# Side-chain edits in a minibinder against a bacterial DNA repair protein

The starting design was a 75-residue minibinder that set one strand and one helix against a bacterial DNA repair protein. Every structure and binding outcome described here was computed, not measured.

Target sequence: MNSLKYKGYIARIDFDPEDEIFVGRVVGIKDIIGFHGESAKELRQAFEEAVDHYLASCKELNIKPQKSFSGKFVIRLSPEIHEKVALAAAETHKSLNSWIEDVLRTHVKVT

Starting binder sequence: MEESEGLVTIVMKKSKDETKEEAFEKIWEALKKIKRENPDLKFNLISPDGGDLFLLRVKYRNFENLKKILEEKLQ

Modelled complex:
Amino acid sequence: MNSLKYKGYIARIDFDPEDEIFVGRVVGIKDIIGFHGESAKELRQAFEEAVDHYLASCKELNIKPQKSFSGKFVIRLSPEIHEKVALAAAETHKSLNSWIEDVLRTHVKVT
Amino acid sequence: MEESEGLVTIVMKKSKDETKEEAFEKIWEALKKIKRENPDLKFNLISPDGGDLFLLRVKYRNFENLKKILEEKLQ
Repeated sequence: MNSLKYKGYIARIDFDPEDEIFVGRVVGIKDIIGFHGESAKELRQAFEEAVDHYLASCKELNIKPQKSFSGKFVIRLSPEIHEKVALAAAETHKSLNSWIEDVLRTHVKVT
Repeated sequence: MEESEGLVTIVMKKSKDETKEEAFEKIWEALKKIKRENPDLKFNLISPDGGDLFLLRVKYRNFENLKKILEEKLQ
């Protein structure tokens, strides 16, 4: 996974084939923070500058900056899957949230 | 003396007929076109919560009229 972290923000990096540059976007917030670069070093510098620009701009505009990941989101499940997950959580003596997080942890890279 | 590095901030508002993502993509594509003709151009584009506002920050070398070009192309 191609990502960068700075001041609690995480960016996804993609390659733009038309212009042959790398483009970055912060993920996990509704506000937009976009940047670009042609090397790994340039991308990291551009990311940090974009986050600092965002934070400075929020302060100047008197807006509370968004944080990338709160740990809260909403999922929609079929009733069948919802029941099966609830039963599995109860069977293992876990809350629904705890059970789901444990399963998700086995499927993502956590460092 | 030649300016070795400078920062310009350009303020833009999205059209009321478009989403933030649509406005971002439109502005980003225009910036890429300008960068093709001005390879030294480095930029970031942000849109803080609560408005139609986009803030473009440009790092440049030796392009005194670049801010004017960006404002004309990104209106």

The binder's second strand paired with a target strand, with backbone hydrogen bonds from Leu45 and Ser47 to target Gly34 and Ile32. Along it, Phe43 met target His36, while Asn44 and Ile46 reached the target helix bearing His53. The binder's first helix laid Phe24 and Trp28 across the target's sheet and offered Lys32 and Arg36 to an acidic patch around target Asp19.

Each trial was compared with the reference, the best design up to that point. Residues belong to the binder unless assigned to the target.

## Trial 1: Glu29Asp/Leu41Ile/Leu45Phe

Glu29Asp/Leu41Ile/Leu45Phe came out behind the starting design in the prediction. Shortening helix residue 29 removed a close approach to like-charged target Glu18, and Phe45 kept the backbone bond to target Gly34. However, loop residue 41 no longer grazed target His36, Phe24 left target Gly34, and Lys42 lost its salt bridge to target Glu42. These losses may have outweighed the electrostatic relief.

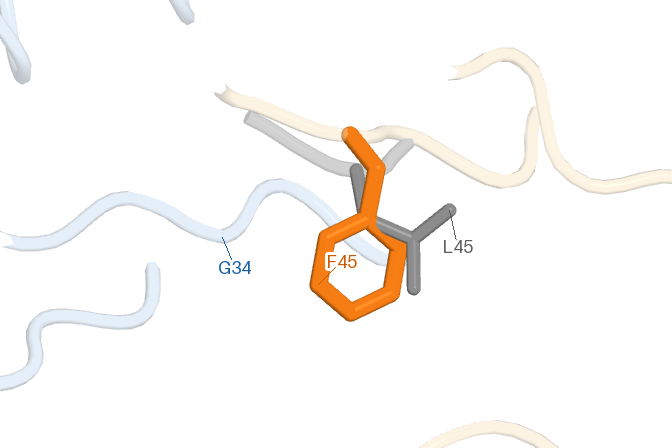
Leu45Phe beside target Gly34, with the old side chain gray, the new one orange and the target blue. Only one of the repeated predictions is pictured each time, with dashes for its possible hydrogen bonds; a bond that most other predictions lack is treated as absent in the text.

## Trial 2: Lys33Glu/Pro48His/Leu55Val

Lys33Glu/Pro48His/Leu55Val was computed to be favorable. On the second strand, Pro48 had only skimmed the target, whereas His48 nestled against target Tyr54, Ser57, Cys58 and Ile63 and hydrogen-bonded to that serine. Helix residue 33 made no lasting contact in either form, and third-strand residue 55 remained marginal. A ring able both to pack and to hydrogen-bond offered a plausible explanation, though it was not tested alone. All three edits entered the reference.

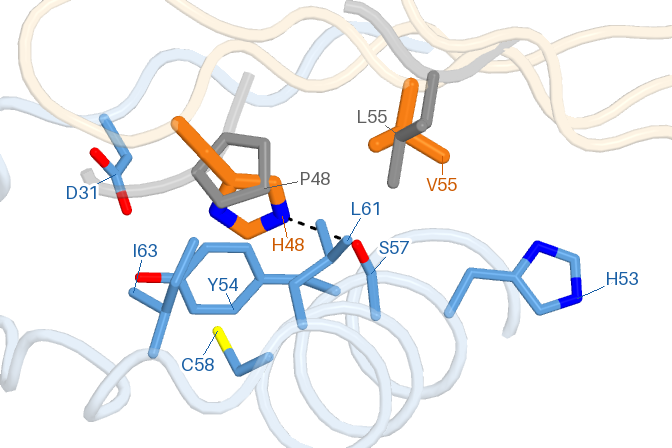
Pro48His and Leu55Val near target Tyr54, Ser57, Cys58, Leu61 and Ile63.

## Trial 3: Phe43Leu/Asn44Leu/Lys59Ile

Phe43Leu/Asn44Leu/Lys59Ile was strongly disfavored by the calculation, which yielded no reliable complex. In the reference, Phe43 rested on target His36, Asn44 hydrogen-bonded to target His53, and Lys59 paired with target Glu49. Aliphatic replacements could supply neither polar interaction, which may have contributed.

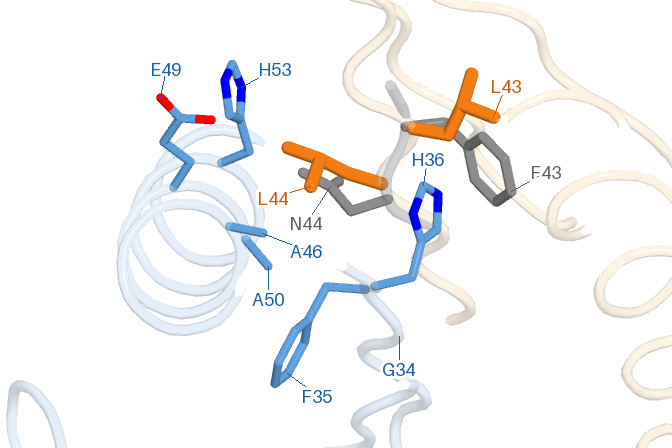
Asn44Leu and Phe43Leu with target Phe35, His36, Ala50 and His53.

## Trial 4: Glu25Arg/Trp28Tyr/Leu41Ala

Glu25Arg/Trp28Tyr/Leu41Ala was expected to hurt considerably. Reversing the charge at helix position 25 broke a salt bridge to target Arg25. Trp28 had spanned target Val23, Arg25, Gly34, Phe35 and His36, but the smaller tyrosine covered only the valine. Ala41 also gave up a faint contact with target His36. A poorer fit of helix to sheet was the likely cost.

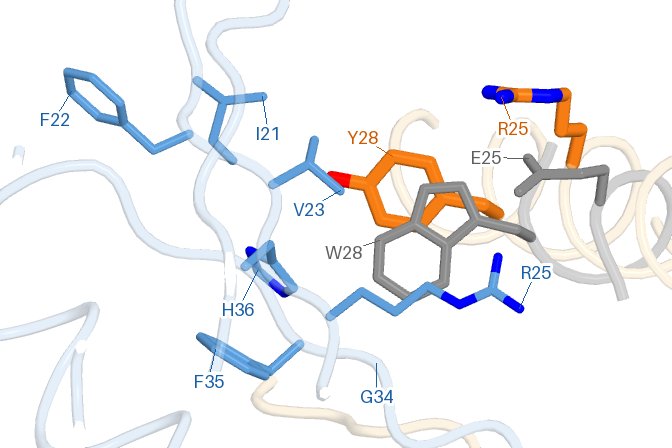
Trp28Tyr and Glu25Arg with target Val23, Arg25, Phe35 and His36.

## Trial 5: Leu45Asn/Ile46Tyr/His48Val

Leu45Asn/Ile46Tyr/His48Val fell far behind in the prediction, and the binder could not be placed with confidence. All three edits lay in the pairing strand, where Leu45 had bonded to target Gly34, Ile46 had sat among target Ile33, His53 and Tyr54, and His48 had engaged target Ser57. Their separate effects could not be resolved.

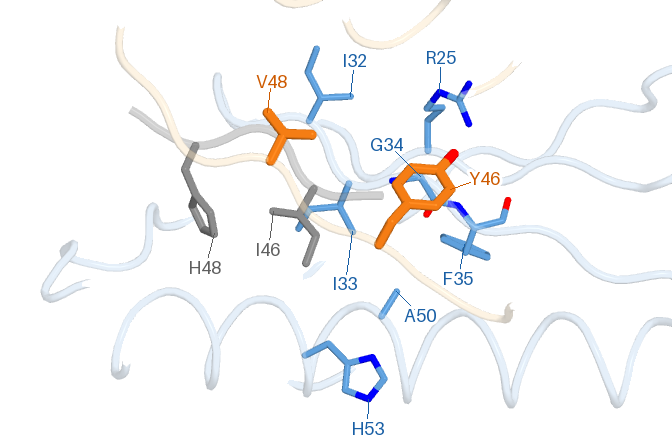
Ile46Tyr and His48Val with target Ile32, Ile33, Phe35 and His53.

## Trial 6: Lys20Arg/Lys42Phe/Asn44Met

Lys20Arg/Lys42Phe/Asn44Met was computed to be highly unfavorable. Phe42 touched target Glu42 but could not replace the salt bridge. Met44 lay along target Glu49, Ala50 and His53 without asparagine's hydrogen bond to the histidine, and Arg20, in the helix, lost the bond to the backbone of target Lys30. Packing apparently substituted poorly for matched polar groups.

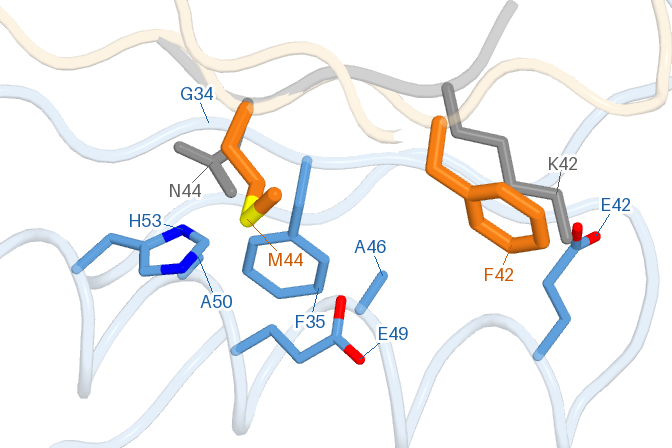
Asn44Met and Lys42Phe with target Glu42, Glu49, Ala50 and His53.

## Trial 7: Arg36Leu/Asn44Gln/Arg57Glu

For Arg36Leu/Asn44Gln/Arg57Glu, the computed effect was markedly unfavorable. Leu36 forfeited salt bridges to target Glu18 and Asp19. Gln44 still bonded to target His53 and added bonds to target Glu49 and the Ala46 backbone, but left target Phe35. Residue 57 stayed against target His53 despite its reversed charge. The added hydrogen bonds evidently did not offset the other changes.

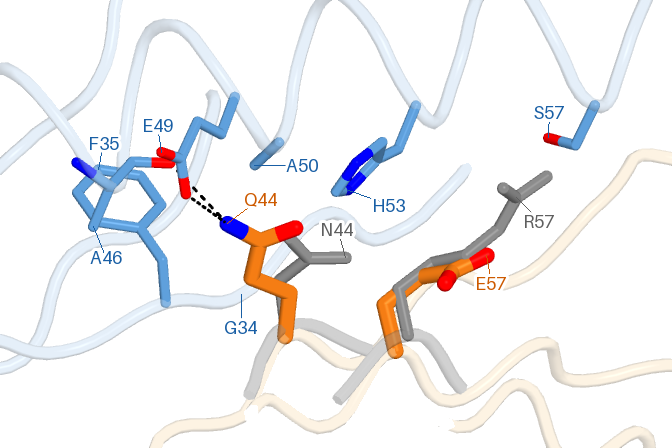
Asn44Gln and Arg57Glu with target Phe35, Ala46, Glu49 and His53.

## Trial 8: Lys20Trp/His48Arg/Lys59Ala

Lys20Trp/His48Arg/Lys59Ala came out about level in the prediction and was not retained. Trp20 leaned on target Lys30 instead of bonding to its backbone. Arg48 kept the hydrogen bond to target Ser57 without histidine's packing. Ala59 touched target His53 and released target Glu49, which paired with binder Arg61 instead. Such exchanges may have balanced out.

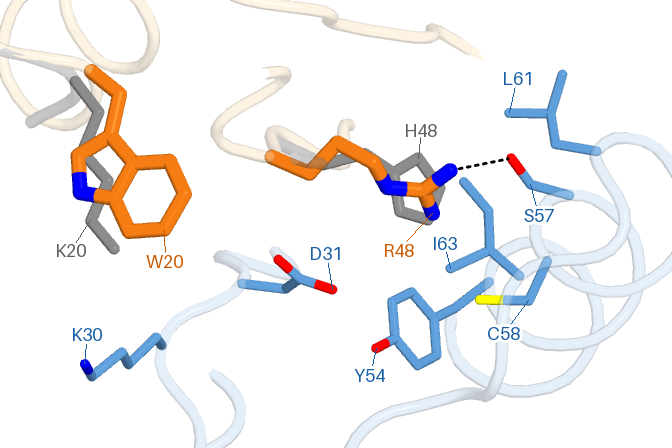
His48Arg and Lys20Trp with target Lys30, Tyr54, Ser57 and Cys58.

## Trial 9: Phe24Gln/Leu45Ala/Ile46Arg

Phe24Gln/Leu45Ala/Ile46Arg was heavily disfavored by the calculation, with no dependable binding geometry. Phe24 had covered target Arg25 and Ile32, and Ile46 had occupied the largely nonpolar site by target Ile33 and Tyr54. Making both polar while trimming Leu45 probably removed much hydrophobic support.

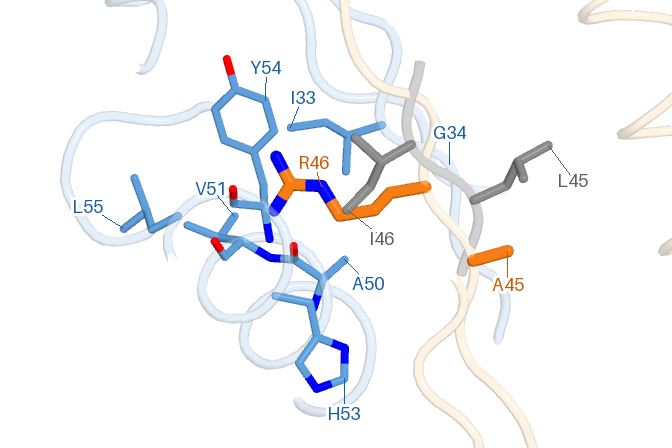
Ile46Arg and Leu45Ala with target Ile33, Gly34, His53 and Tyr54.

## Trial 10: Lys42Glu/Leu45Tyr/Ile46Thr

Lys42Glu/Leu45Tyr/Ile46Thr was expected to hurt badly, and the binder's position became uncertain. In the old arrangement, Glu42 would have faced a like charge in target Glu42, and Thr46 would have offered less nonpolar surface to target Ile33 and Tyr54. Tyr45 added bulk where the backbone had paired with target Gly34. Any of these could have contributed.

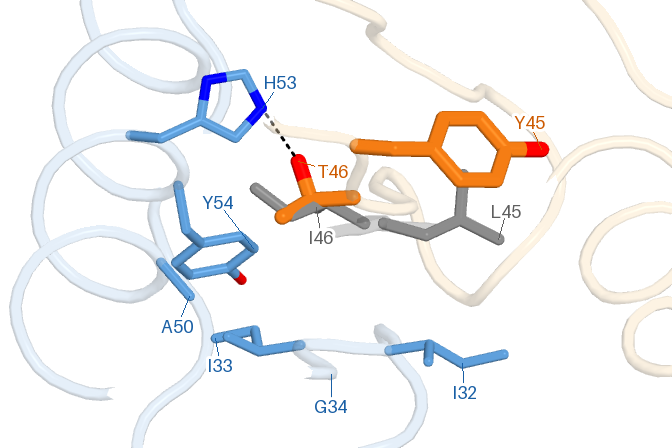
Ile46Thr and Leu45Tyr with target Ile33, Gly34, His53 and Tyr54.

## Trial 11: Trp28Tyr/Ile46Tyr/Ser47His

Trp28Tyr/Ile46Tyr/Ser47His was computed to be unfavorable. Tyr46 kept isoleucine's partners and also reached target Ser57, while His47 preserved the backbone pairing with target Ile32. Tyr28 hydrogen-bonded to target His36 but no longer covered target Val23 and Arg25. That narrower footprint, along with Glu29 approaching target Asp16 and Asp19, may explain the decline.

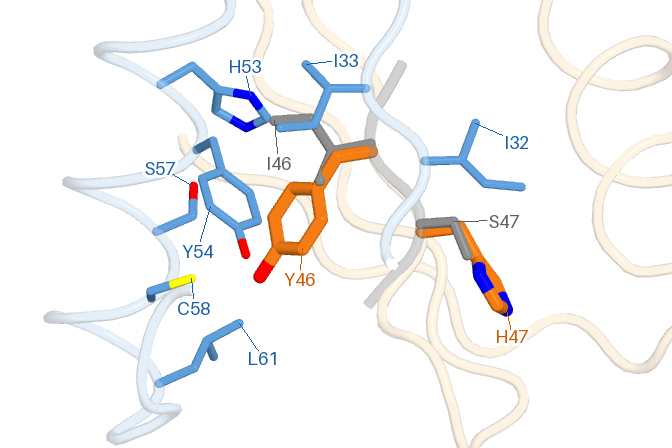
Ile46Tyr and Ser47His with target Ile32, Ile33, His53, Tyr54 and Ser57.

## Trial 12: Glu18Met/Glu64Lys/Asn65Gly

Glu18Met/Glu64Lys/Asn65Gly came out ahead in the prediction. None of these loop residues held a stable target contact before or after. On the third strand, Arg57 moved from target His53 to pack and hydrogen-bond with target Ser57, and Lys59 settled against target His53. An indirect effect of loop shape or overall charge was possible, but the contacts did not establish a cause. The edits joined those of trial 2 in the new reference.

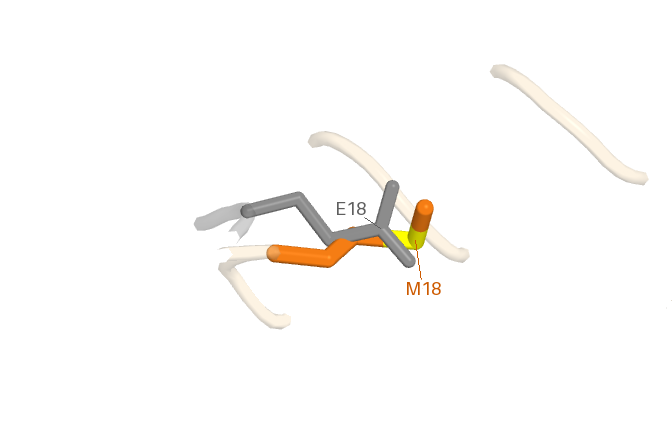
Glu18Met, with no target residue near enough to be drawn.

## Trial 13: Lys20Asp/Glu37Lys/Ser47Gln

Lys20Asp/Glu37Lys/Ser47Gln finished far behind the new reference in the prediction. Asp20 could not donate lysine's hydrogen bond to the target Lys30 backbone. Gln47 remained paired with target Ile32, and helix residue 37 stayed out of the interface. Elsewhere, His48 lost target Cys58 and Arg57 lost target Ser57, suggesting a disturbance beyond the edited sites.

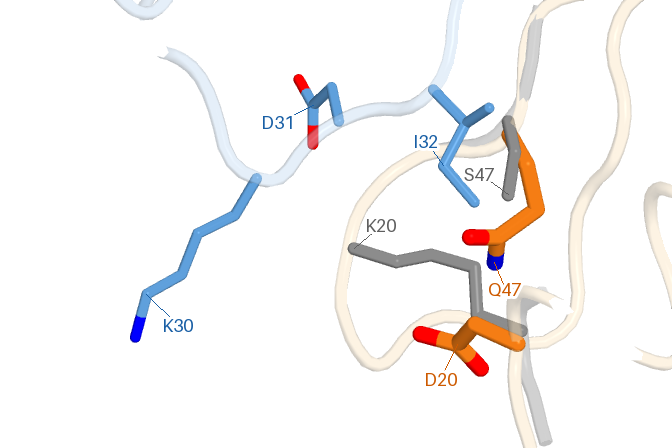
Ser47Gln and Lys20Asp with target Lys30, Asp31 and Ile32.

## Trial 14: Lys20Arg/Phe24Asn/Phe43Leu

Lys20Arg/Phe24Asn/Phe43Leu was sharply disfavored by the calculation. Arg20 maintained the bond to target Lys30, and Leu43 retained both its backbone bond and its packing with target His36. Asn24 still touched target Ile32 but not target Arg25. With so many contacts preserved, the loss of two broad aromatic surfaces was a possible cause.

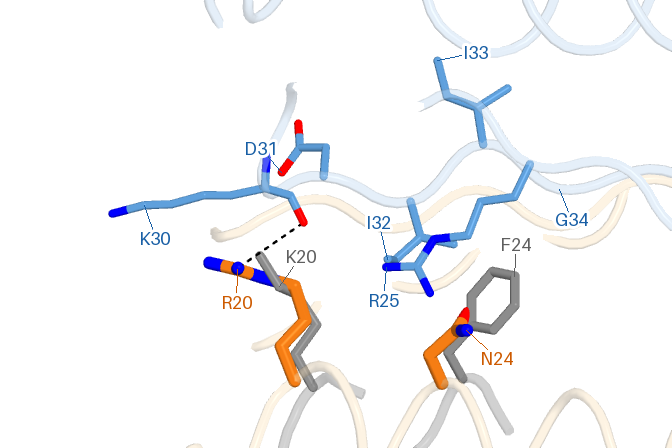
Lys20Arg and Phe24Asn with target Arg25, Lys30 and Ile32.

## Trial 15: Lys20Arg/Phe24Leu/Ile46Glu

Lys20Arg/Phe24Leu/Ile46Glu was computed to be very unfavorable. Arg20 again bonded to target Lys30, while Leu24 fell short of target Arg25. Glu46 found hydrogen bonds to target Ser57 and the Tyr54 backbone but abandoned target Ile33 and His53, and binder His48 lost its own bond to that serine. Stripping water from a carboxylate in this nonpolar site probably cost more than the new bonds returned.

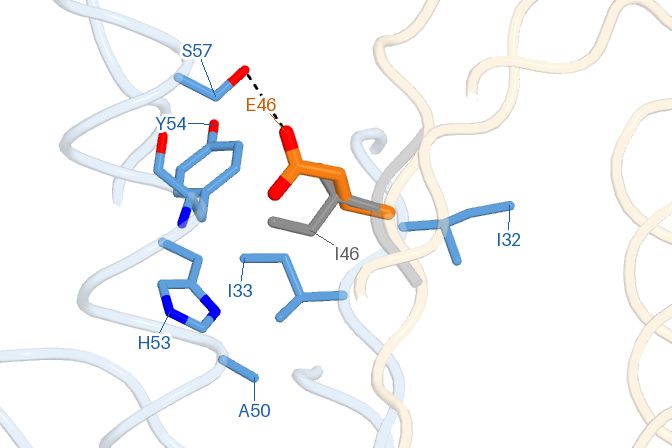
Ile46Glu with target Ile33, His53, Tyr54 and Ser57.

## Trial 16: Leu45Lys/Ser47Asn/Arg61Gln

Leu45Lys/Ser47Asn/Arg61Gln was expected to hurt greatly, and no convincing complex emerged. Gln61 removed the charge that had paired with target Glu49. Residues 45 and 47 had held target Gly34 and Ile32 through the backbone, so their new side chains may have acted by unsettling the strand.

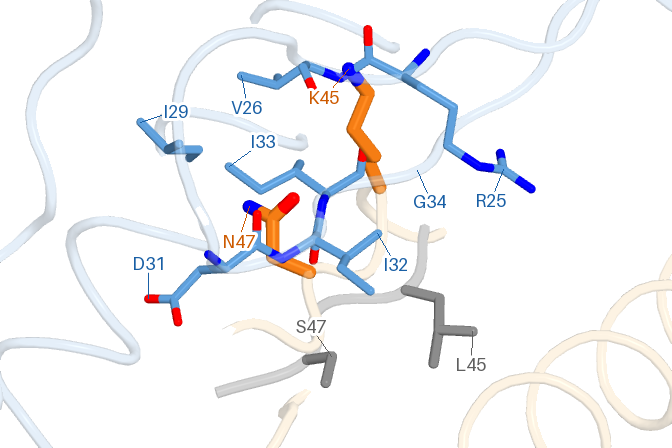
Ser47Asn and Leu45Lys with target Asp31, Ile32, Ile33 and Gly34.

## Trial 17: Leu7Phe/Ile46Leu/Lys59Asp

Leu7Phe/Ile46Leu/Lys59Asp was disfavored by the calculation. Leu46 preserved the packing against target Ile33, His53 and Tyr54. However, first-strand Phe7 and third-strand Asp59 both lost contact with target His53, and Arg57 returned to that histidine, leaving target Ser57 and Glu60. The cost may therefore have arisen on the flanking strands.

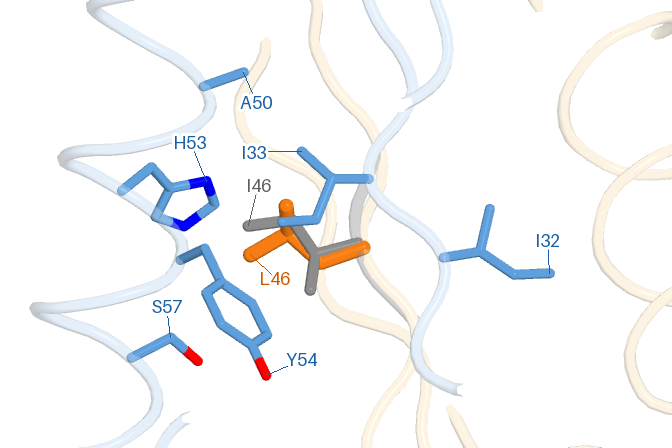
Ile46Leu with target Ile33, Ala50, His53 and Tyr54.

## Trial 18: Lys20Arg/Leu41Glu/Phe43Val

With Lys20Arg/Leu41Glu/Phe43Val, the design came out far behind in the prediction. Arg20 added a salt bridge to target Asp31. Val43 still touched target His36 but lost its backbone hydrogen bond there, and Glu41 no longer brushed that residue. Target Glu42 switched from binder Lys42 to Lys35. Together these changes suggested fraying at the start of the pairing strand.

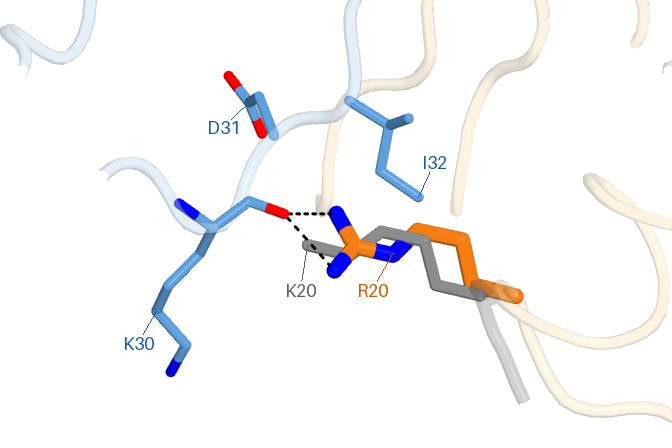
Lys20Arg with target Lys30, Asp31 and Ile32.

## Trial 19: Lys20Ala/Phe24Leu/Leu41Lys

Lys20Ala/Phe24Leu/Leu41Lys was computed to be strongly unfavorable. Ala20 lost the bond to target Lys30, Leu24 kept target Ile32 but not target Arg25, and Lys41 remained peripheral at target His36. Trp28 also slipped off target Phe35, so the smaller side chains may have seated the helix less well.

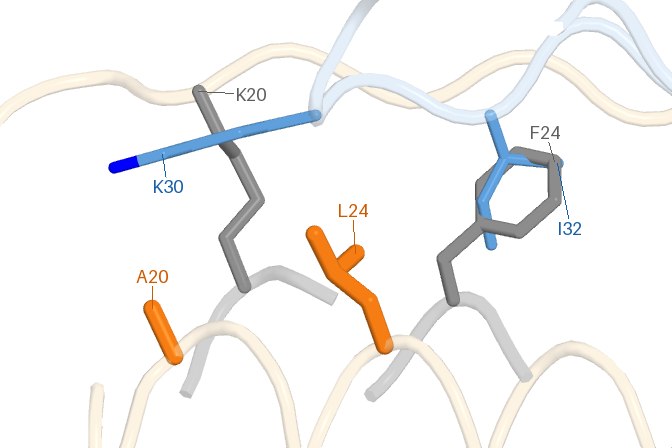
Phe24Leu and Lys20Ala with target Lys30 and Ile32.

## The resulting design

The best design was that of trial 12, combining Lys33Glu/Pro48His/Leu55Val with Glu18Met/Glu64Lys/Asn65Gly. It came out far ahead of the start in the prediction, with a confidently modelled interface.

Final binder sequence: MEESEGLVTIVMKKSKDMTKEEAFEKIWEALKEIKRENPDLKFNLISHDGGDLFVLRVKYRNFKGLKKILEEKLQ

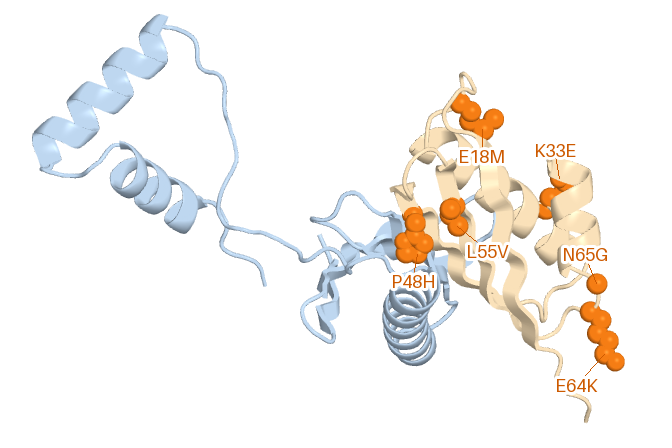
The whole final complex, with the target pale blue, the binder pale orange and side chains that differ from the start as orange spheres.

## What this target wants from a binder

The predictions favored a strand paired with target Ile32 to His36 through the backbone of binder residues 43, 45 and 47. Because edits always came in groups, individual side-chain preferences remain inferences. The favored strand offered a positive Lys42 to target Glu42, an aromatic Phe43 to target His36, a short amide at Asn44 to target His53, and a hydrophobic Ile46 to target Ile33 and Tyr54. It kept Leu45 and the small Ser47. Position 48 suited a hydrogen-bond partner for target Ser57, with histidine also supplying packing and arginine tolerated in one combination.

On the helix, the calculations favored the large aromatics Phe24 and Trp28 over the target's sheet, Glu25 opposite target Arg25, and Lys32 and Arg36 at the acidic patch. Lys20 and Lys59 appeared replaceable in at least one setting, and loops outside the interface also offered room for predicted gains.

The predictions argued against combinations that shrank the aromatics, put a charged or small polar residue at 46, replaced Asn44, Leu45 or Ser47, or removed the complementary charges at 25, 36 or 42. Extra hydrogen bonds or salt bridges did not rescue such designs.